# Fitting a minibinder to an SDR family oxidoreductase

An arginine on one of the target's helices faces both an acidic side chain and another arginine on the starting binder. Around it lie more charges, several leucines and the target's N-terminal loop. The target is an SDR family oxidoreductase from Bacillaceae, and the binder is a 79-residue miniprotein.

Target sequence: MFDLSLNNKVVLVTGVDDMLGAAICKRLAEAGAIVWIHRFNTNVAVDLQREIRAFGGLASIITSDLQTAAEVQAVVKKITKENEKIDILINYAEESADTSIDQLTPSAWQVAFRVNVDVPFLCCQAIIPVMLGLNGGTIINITSQAASTGDVGPVYAAGKSAFQSFTKGLATEFAGTTIKVKELVAPISLHNQNSSLQVKNKVMAAVANKILLLCSPYLDEEIEDLDKEGVNK

Starting binder: MKLSKTDVILELLAHIMEEFRGEPDIDYEEINKRMKQIKIEETAPGVLEARLADGRIFTAYYDEETYDVLKIEEREEEQ

Backbone model:
């Protein structure tokens, strides 16, 4: 019997530096997961671990720039040494750039592609063998609706489009294996600075709930059944 | 990337989870138990229904070409 419980599941969430990343981590911990909160070295520390512990959840913080395969392997090694596995990878890390072409430096371009494309690639490359050596796992790649609208800067749009294509290729490669590769398209409204805090909180809760649902094998069965039954049942 | 029927299902179920979390004194174990009892059916083109064990029914209306969820309505089964 499958359910939304994540008891004893080991989850890595990359690039947690905002309220949405915190909401995702809290919802996963509430479901029983052991949540590894990844932060880049430049991120400001927040009380997320303490908040999770306050409601009885399990969380650890790990800091890395994830610039090289060696750095990513060190993160994976620390998690597996402590918890013996990684069941779920959430590629949440992103570099949000709103820079126009005339203001964009080659260095800023390279940083944006490193974070938006290379980091999730390196994490998948390092973690998939760990998952395959055990009971499999789930990879959730968070992409952006904004990447397809033309309302964002060119480096963000290019990086997120590349990440989306990478996600499709990875899902095809592991189809029929114990590795589930899934995508969640984040709504543009999360980046709207004119939205009220109440609206932002509602959207964040919805995204966090969708992440939790995507972690469930129950959802996979429900989707399959609806596809077989068609419209007029 | 285009949305799919999966995105409609996610939107409907995520909405229902928040309805449960709004209840006083509810815990995650009870939410999980209720979610497992939900029955989902596409009752007409562009219409997805979730039937709860307590008799509540949530209906998502969505655009068949875009898979945008247009609205979600709640009703109770008549006794």
């Amino acid at each position: 019997m499958f359910d939304l419980s994540l008891n004893n599941k080991v989850v890595l969430v990359t690039g947690v530096d905002d309220m949405l990343g915190a909401a995702i981590c809290k919802r996963l911990a509430e479901a029983g997961a052991i949540v590894w909160i990844h932060r880049f070295n430049t991120n400001v520390a927040v009380d997320l671990q303490r908040e999770i512990r306050a409601f009885g959840g399990l969380a650890s913080i790990i800091t890395s720039d994830l610039q090289t395969a060696a750095e990513v392997q060190a993160v994976v090694k620390k998690i597996t040494k402590e918890n013996e596995k990684i069941d779920i990878l959430i590629n949440y890390a992103e570099e949000s750039a709103d820079t126009s072409i005339d203001q964009l430096t080659p260095s800023a371009w390279q940083v944006a592609f490193r974070v938006n494309v290379d980091v999730p690639f390196l994490c998948c490359q390092a973690i998939i063998p760990v998952m395959l050596g055990l009971n499999g796992g789930t990879i959730i790649n968070i992409t952006s609706q904004a990447a397809s609208t033309g309302d964002v800067g060119p480096v963000y749009a290019a990086g997120k489009s590349a990440f989306q294509s990478f996600t499709k290729g990875l899902a095809t490669e592991f189809a029929g294996t114990t590795i589930k590769v899934k995508e969640l398209v984040a709504p543009i409204s999360l980046h709207n600075q004119n939205s009220s805090l109440q609206v932002k909180n509602k959207v964040m809760a919805a995204v966090a709930n969708k992440i939790l649902l995507l972690c469930s094998p129950y959802l996979d069965e429900e989707i399959e059944d609806l596809d077989k039954e068609g419209v007029n049942k | 990337m285009k949305l799919s029927k999966t995105d409609v299902i996610l939107e409907l179920l995520a909405h229902i989870m928040e309805e449960f979390r709004g209840e006083p004194d509810i815990d995650y174990e009870e939410i999980n138990k209720r979610m497992k009892q939900i029955k989902i059916e596409e009752t007409a083109p562009g219409v997805l229904e979730a039937r709860l064990a307590d008799g509540r029914i949530f209906t998502a209306y969505y655009d068949e070409e875009t898979y945008d969820v247009l609205k979600i309505e709640e009703r109770e089964e008549e006794q």

Every structure and binding outcome here is predicted, not measured. Substitutions are always in the binder, and each variant is compared with the parent sequence, the best design so far.

## 1. E11Q and L13I

Problem: Does predicted binding get worse or better with E11Q and L13I?

Solution: Much worse, with no reliable pose. In the parent's first helix, E11 forms a salt bridge with target K210 and L13 rests against target L213. Glutamine removes the charge and isoleucine moves the branch toward the backbone; either could be responsible.

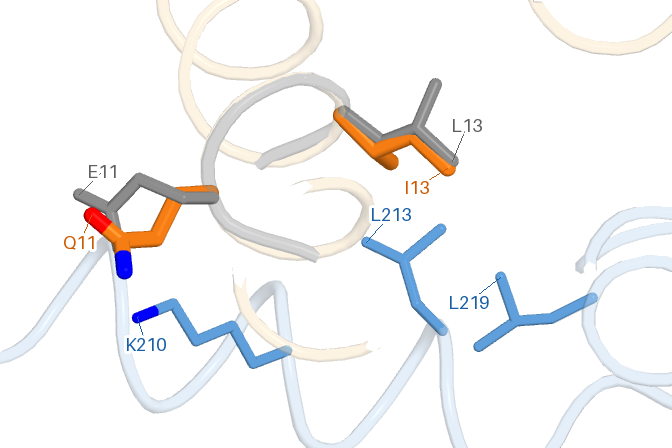
L13I and E11Q overlaid on the parent's pose, with old side chains gray, new ones orange and target K210, L213 and L219 blue. The close-ups each come from a single predicted structure, whose polar contacts are dashed; the discussion ignores those that don't recur across predictions.

## 2. M1Q, E18Q, K36N and E42K

Problem: Do M1Q, E18Q, K36N and E42K leave predicted binding unchanged?

Solution: No, it drops sharply, and the binder cannot be placed confidently. Neutralising E18 and K36 removes the charges that pair with target R27 and D3. Binder M1 also packs against target Q164, K168 and E183, while E42 is peripheral. Their effects cannot be separated.

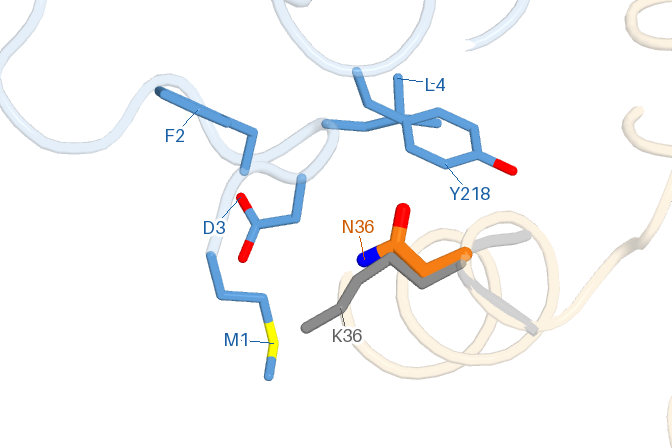
K36N overlaid on the parent's pose, near target F2, D3 and L4.

## 3. A14K

Problem: Which direction does modelled binding move with A14K?

Solution: Steeply downward, leaving no dependable pose. A14, in the first helix, lies close enough to hydrogen-bond to target N209 through its backbone. A long lysine probably crowds this spot and may be repelled by target K210.

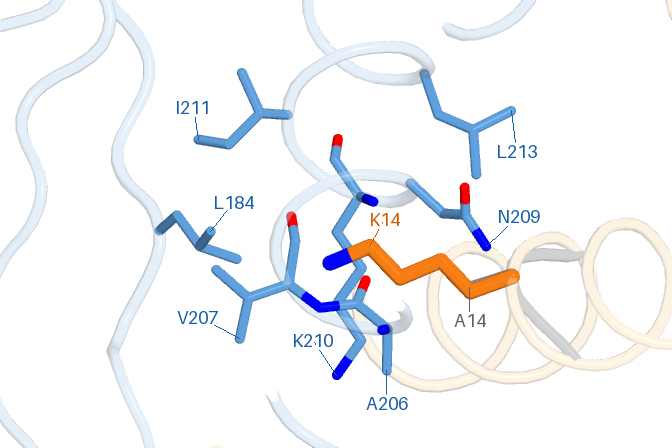
A14K overlaid on the parent's pose, near target A206, N209, K210 and L213.

## 4. M17I and T43E

Problem: Would you expect M17I and T43E to destabilise the complex?

Solution: No, it is predicted to be much more stable, and this becomes the parent sequence. I17, in the first helix, touches target L4, N209 and L213 just as methionine does. Strand position 43 makes no consistent contact either way, and binder K36 loses its salt bridge. A stiffer side chain at 17 may help, but the contacts do not explain the gain.

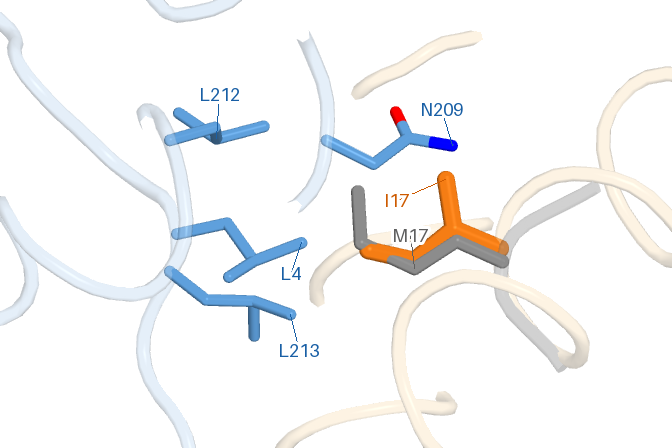
M17I beside target L4, N209, L212 and L213.

## 5. M35P

Problem: Where does M35P land relative to the parent in predicted binding?

Solution: Far below it. M35, in the second helix, packs against target F2 and L4, whereas proline only grazes target M1. Proline lacks a backbone NH and probably distorts the helix, which could explain why binder Y28 loses its hydrogen bond and E18 its salt bridge.

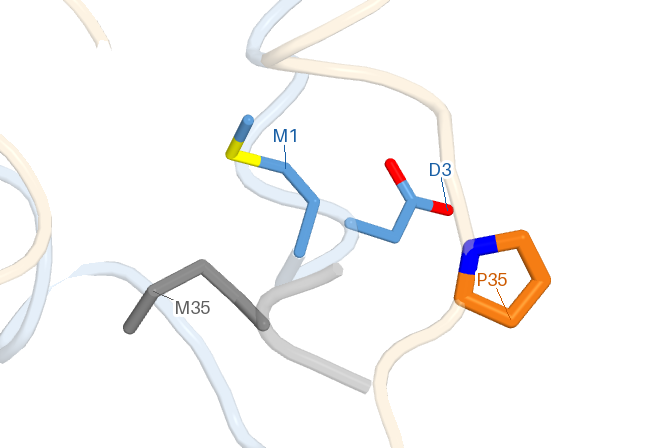
M35P near target M1 and D3, with the old binder overlaid on the new pose.

## 6. Y28M

Problem: How does Y28M look for binding?

Solution: Promising: predicted binding improves, and the substitution is kept. In the second helix, methionine retains tyrosine's packing on target E30, A31 and L212 but gives up target L4, including a hydrogen bond to its backbone. A flexible chain may let the helices settle better, since binder A14 and N32 gain packing on target N209 and D3.

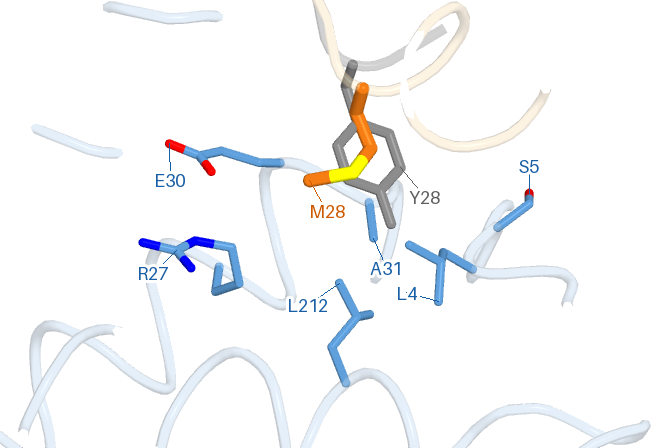
Y28M among target L4, E30, A31 and L212.

## 7. N32L

Problem: Is binding expected to get worse or better with N32L?

Solution: Most likely neither, so the parent stays. N32, in the second helix, hydrogen-bonds to target D3 and the backbone of target L4. Leucine instead packs against target L4 and S5, apparently an even trade.

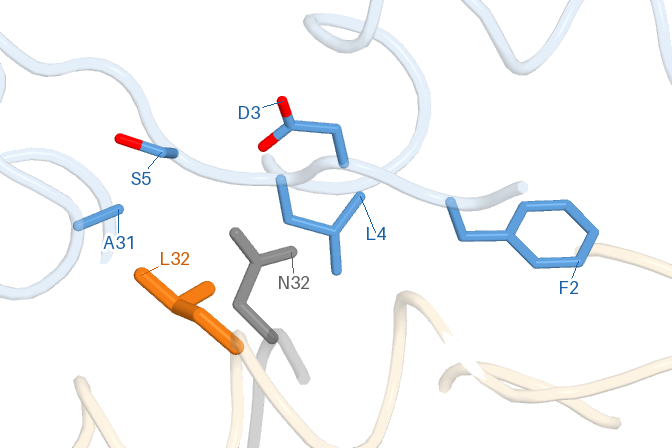
N32L beside target D3, L4 and S5.

## 8. R21E, M28T, N32S and I40Y

Problem: Do R21E, M28T, N32S and I40Y leave modelled binding unchanged?

Solution: No, it falls greatly, with no credible pose. R21E removes a like charge near target R27 but puts an acid where arginine pairs with target E30. Positions 28 and 32 shrink, and a bulky tyrosine replaces the isoleucine against target F2 and L226. Any of these could contribute.

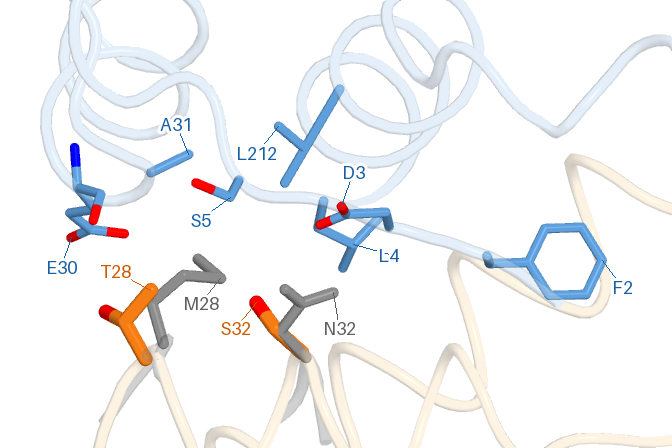
N32S and M28T overlaid on the parent's pose, near target D3, L4, E30, A31 and L212.

## 9. L13V, I17V, N32Q and E42W

Problem: Which way does predicted binding move with L13V, I17V, N32Q and E42W?

Solution: Far downward. V13 keeps its partners, but V17 no longer reaches target L4 or L213. Q32 trades hydrogen bonds for packing on target L4 and S5, and W42 meets target G230. Thinner hydrophobic packing is a plausible cause, though no substitution is isolated.

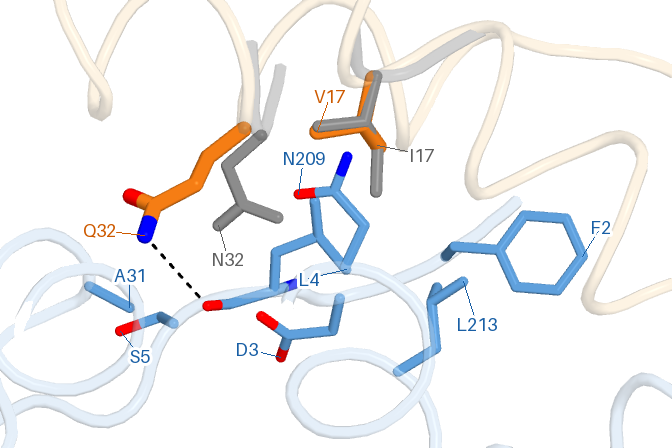
N32Q and I17V with target D3, L4, S5, N209 and L213.

## 10. L10E

Problem: Would you expect L10E to destabilise the complex?

Solution: Yes, the predicted loss is large. L10, in the first helix, nestles against target K210, L213 and L214, which glutamate only brushes. Despite the nearby lysine, this largely nonpolar patch seems a poor home for a carboxylate.

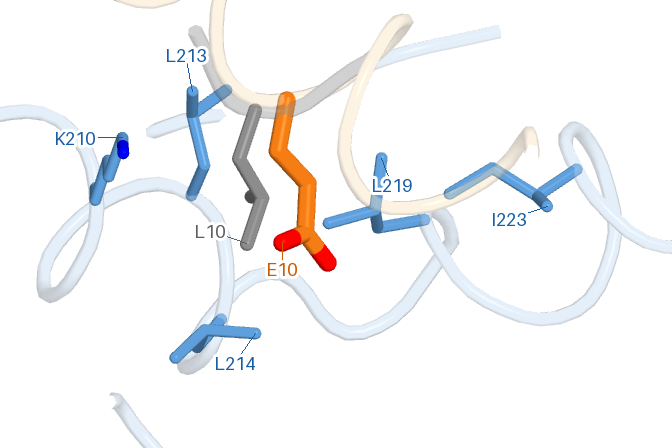
L10E facing target K210, L213, L214, L219 and I223.

## 11. L3F, A14Q, R21Q and N32L

Problem: Where does the variant with L3F, A14Q, R21Q and N32L land in predicted binding?

Solution: Far below the parent. Binder F3 loses leucine's contact with target V185, Q14 shifts from target N209 to A206, and Q21 swaps the salt bridge with target E30 for a hydrogen bond to N209. L32 touches target L4 and A31. Since N32L alone is neutral, suspicion falls on the other substitutions.

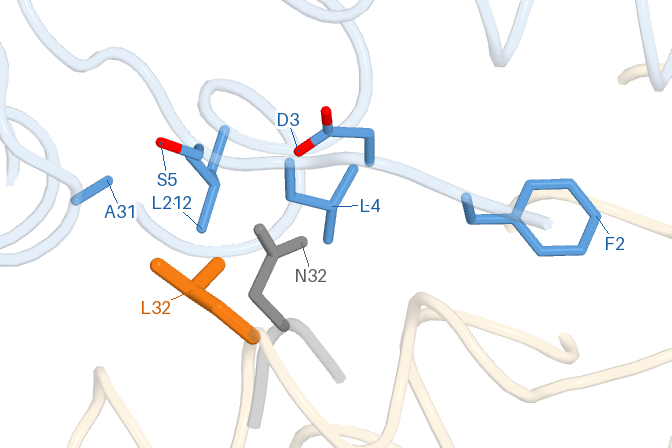
N32L near target L4, S5 and A31.

## 12. M1T, E11W, E18Q and R21Y

Problem: How do M1T, E11W, E18Q and R21Y look for binding?

Solution: Poor: predicted binding deteriorates greatly. At the binder's tip, T1 hydrogen-bonds to target K168 but loses methionine's broad packing around target Q164 and V185. The other substitutions erase the first helix's salt bridges to target K210, R27 and E30. Both kinds of loss may matter.

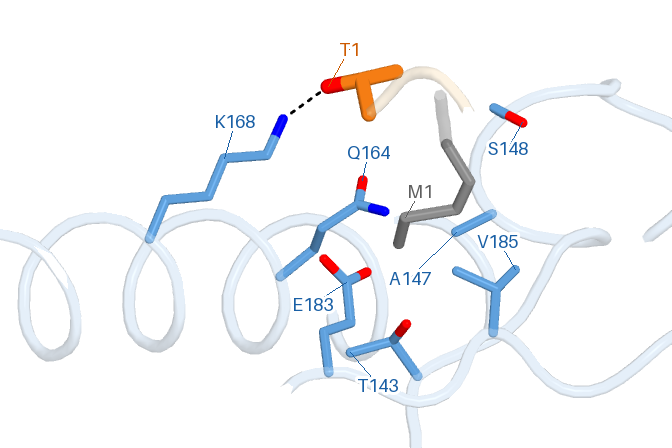
M1T near target S148, Q164, K168 and V185.

## 13. E18Q and N32L

Problem: Does modelled binding get worse or better with E18Q and N32L?

Solution: Much worse, and no trustworthy pose emerges. N32L alone is tolerated in this parent, which points to E18Q. Glutamine can still hydrogen-bond, but it cannot balance the charge of target R27, which also has binder R21 close by.

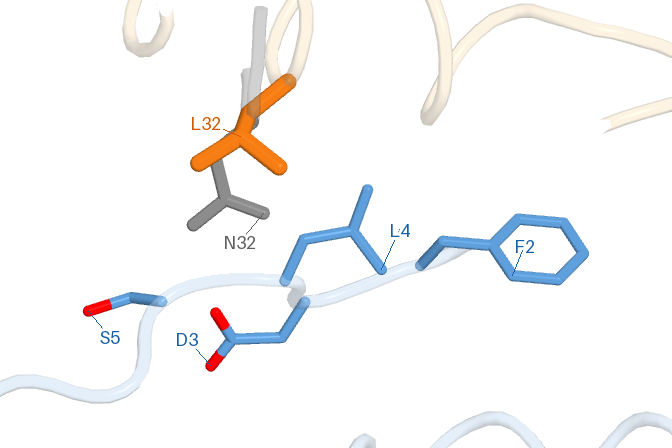
N32L overlaid on the parent's pose, near target D3, L4 and S5.

## 14. N32L, I38V, I40L and E42Q

Problem: Do N32L, I38V, I40L and E42Q leave predicted binding unchanged?

Solution: No, it goes up, and all four enter the parent sequence. L32 packs against target L4, S5 and A31, and loop residue V38 grazes target M1 and F2. On the strand, L40 keeps target F2 and L226 as partners, while Q42 remains marginal. These modest changes do not reveal which substitution helps.

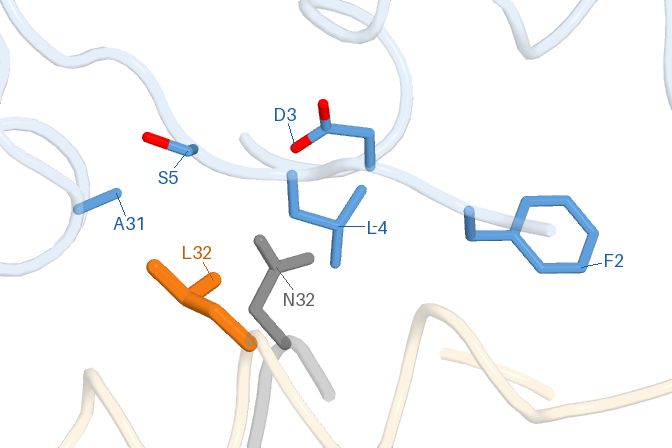
N32L against target L4, S5 and A31.

## 15. L32V

Problem: Which direction does predicted binding move with L32V?

Solution: It stays about flat, so leucine remains. The shorter valine still touches target L4 and S5 but misses A31. Small packing gains along the binder's first helix may compensate.

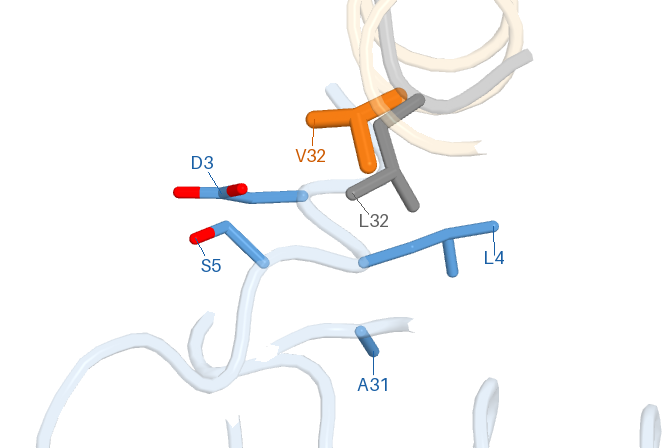
L32V near target L4, S5 and A31.

## What the target wants

The best design is variant 14, which carries M17I, Y28M, N32L, I38V, I40L, E42Q and T43E. It is predicted to bind far better than the starting binder, with a confidently modelled interface.

Final binder: MKLSKTDVILELLAHIIEEFRGEPDIDMEEILKRMKQVKLEQEAPGVLEARLADGRIFTAYYDEETYDVLKIEEREEEQ

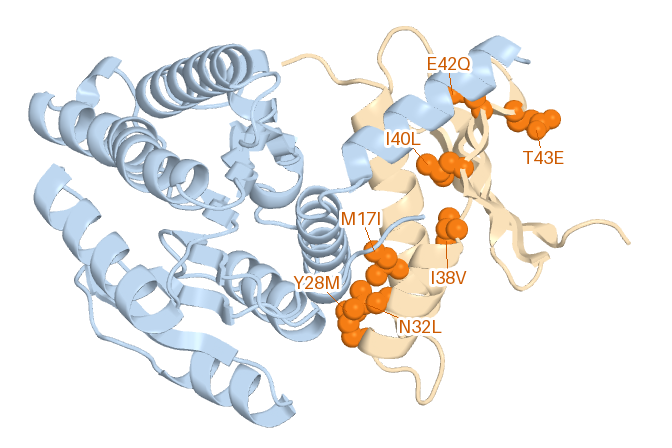
The final complex, with the target pale blue, the binder pale orange and side chains that differ from the start as orange spheres.

The predictions favor a hydrophobic face on the binder's first helix, with L10, L13 and I17 against target L213 and its neighbours, and a small residue at 14 beside target N209. Charges flank that face: binder E11 pairs with target K210, E18 with R27 and R21 with E30. The evidence for keeping the charge is clearest at E18.

On the second helix, the predictions favor methionine over tyrosine at 28 and retain M35 against target L4. Position 32 is forgiving, accepting asparagine, leucine or valine. On the strands, binder L40 and L48 cover target L226.

The substitutions to avoid most clearly are an acid at 10, lysine at 14 and proline at 35. Variants that remove the first helix's salt bridges or shorten its hydrophobic side chains also fare badly in the predictions, although always with several substitutions made together.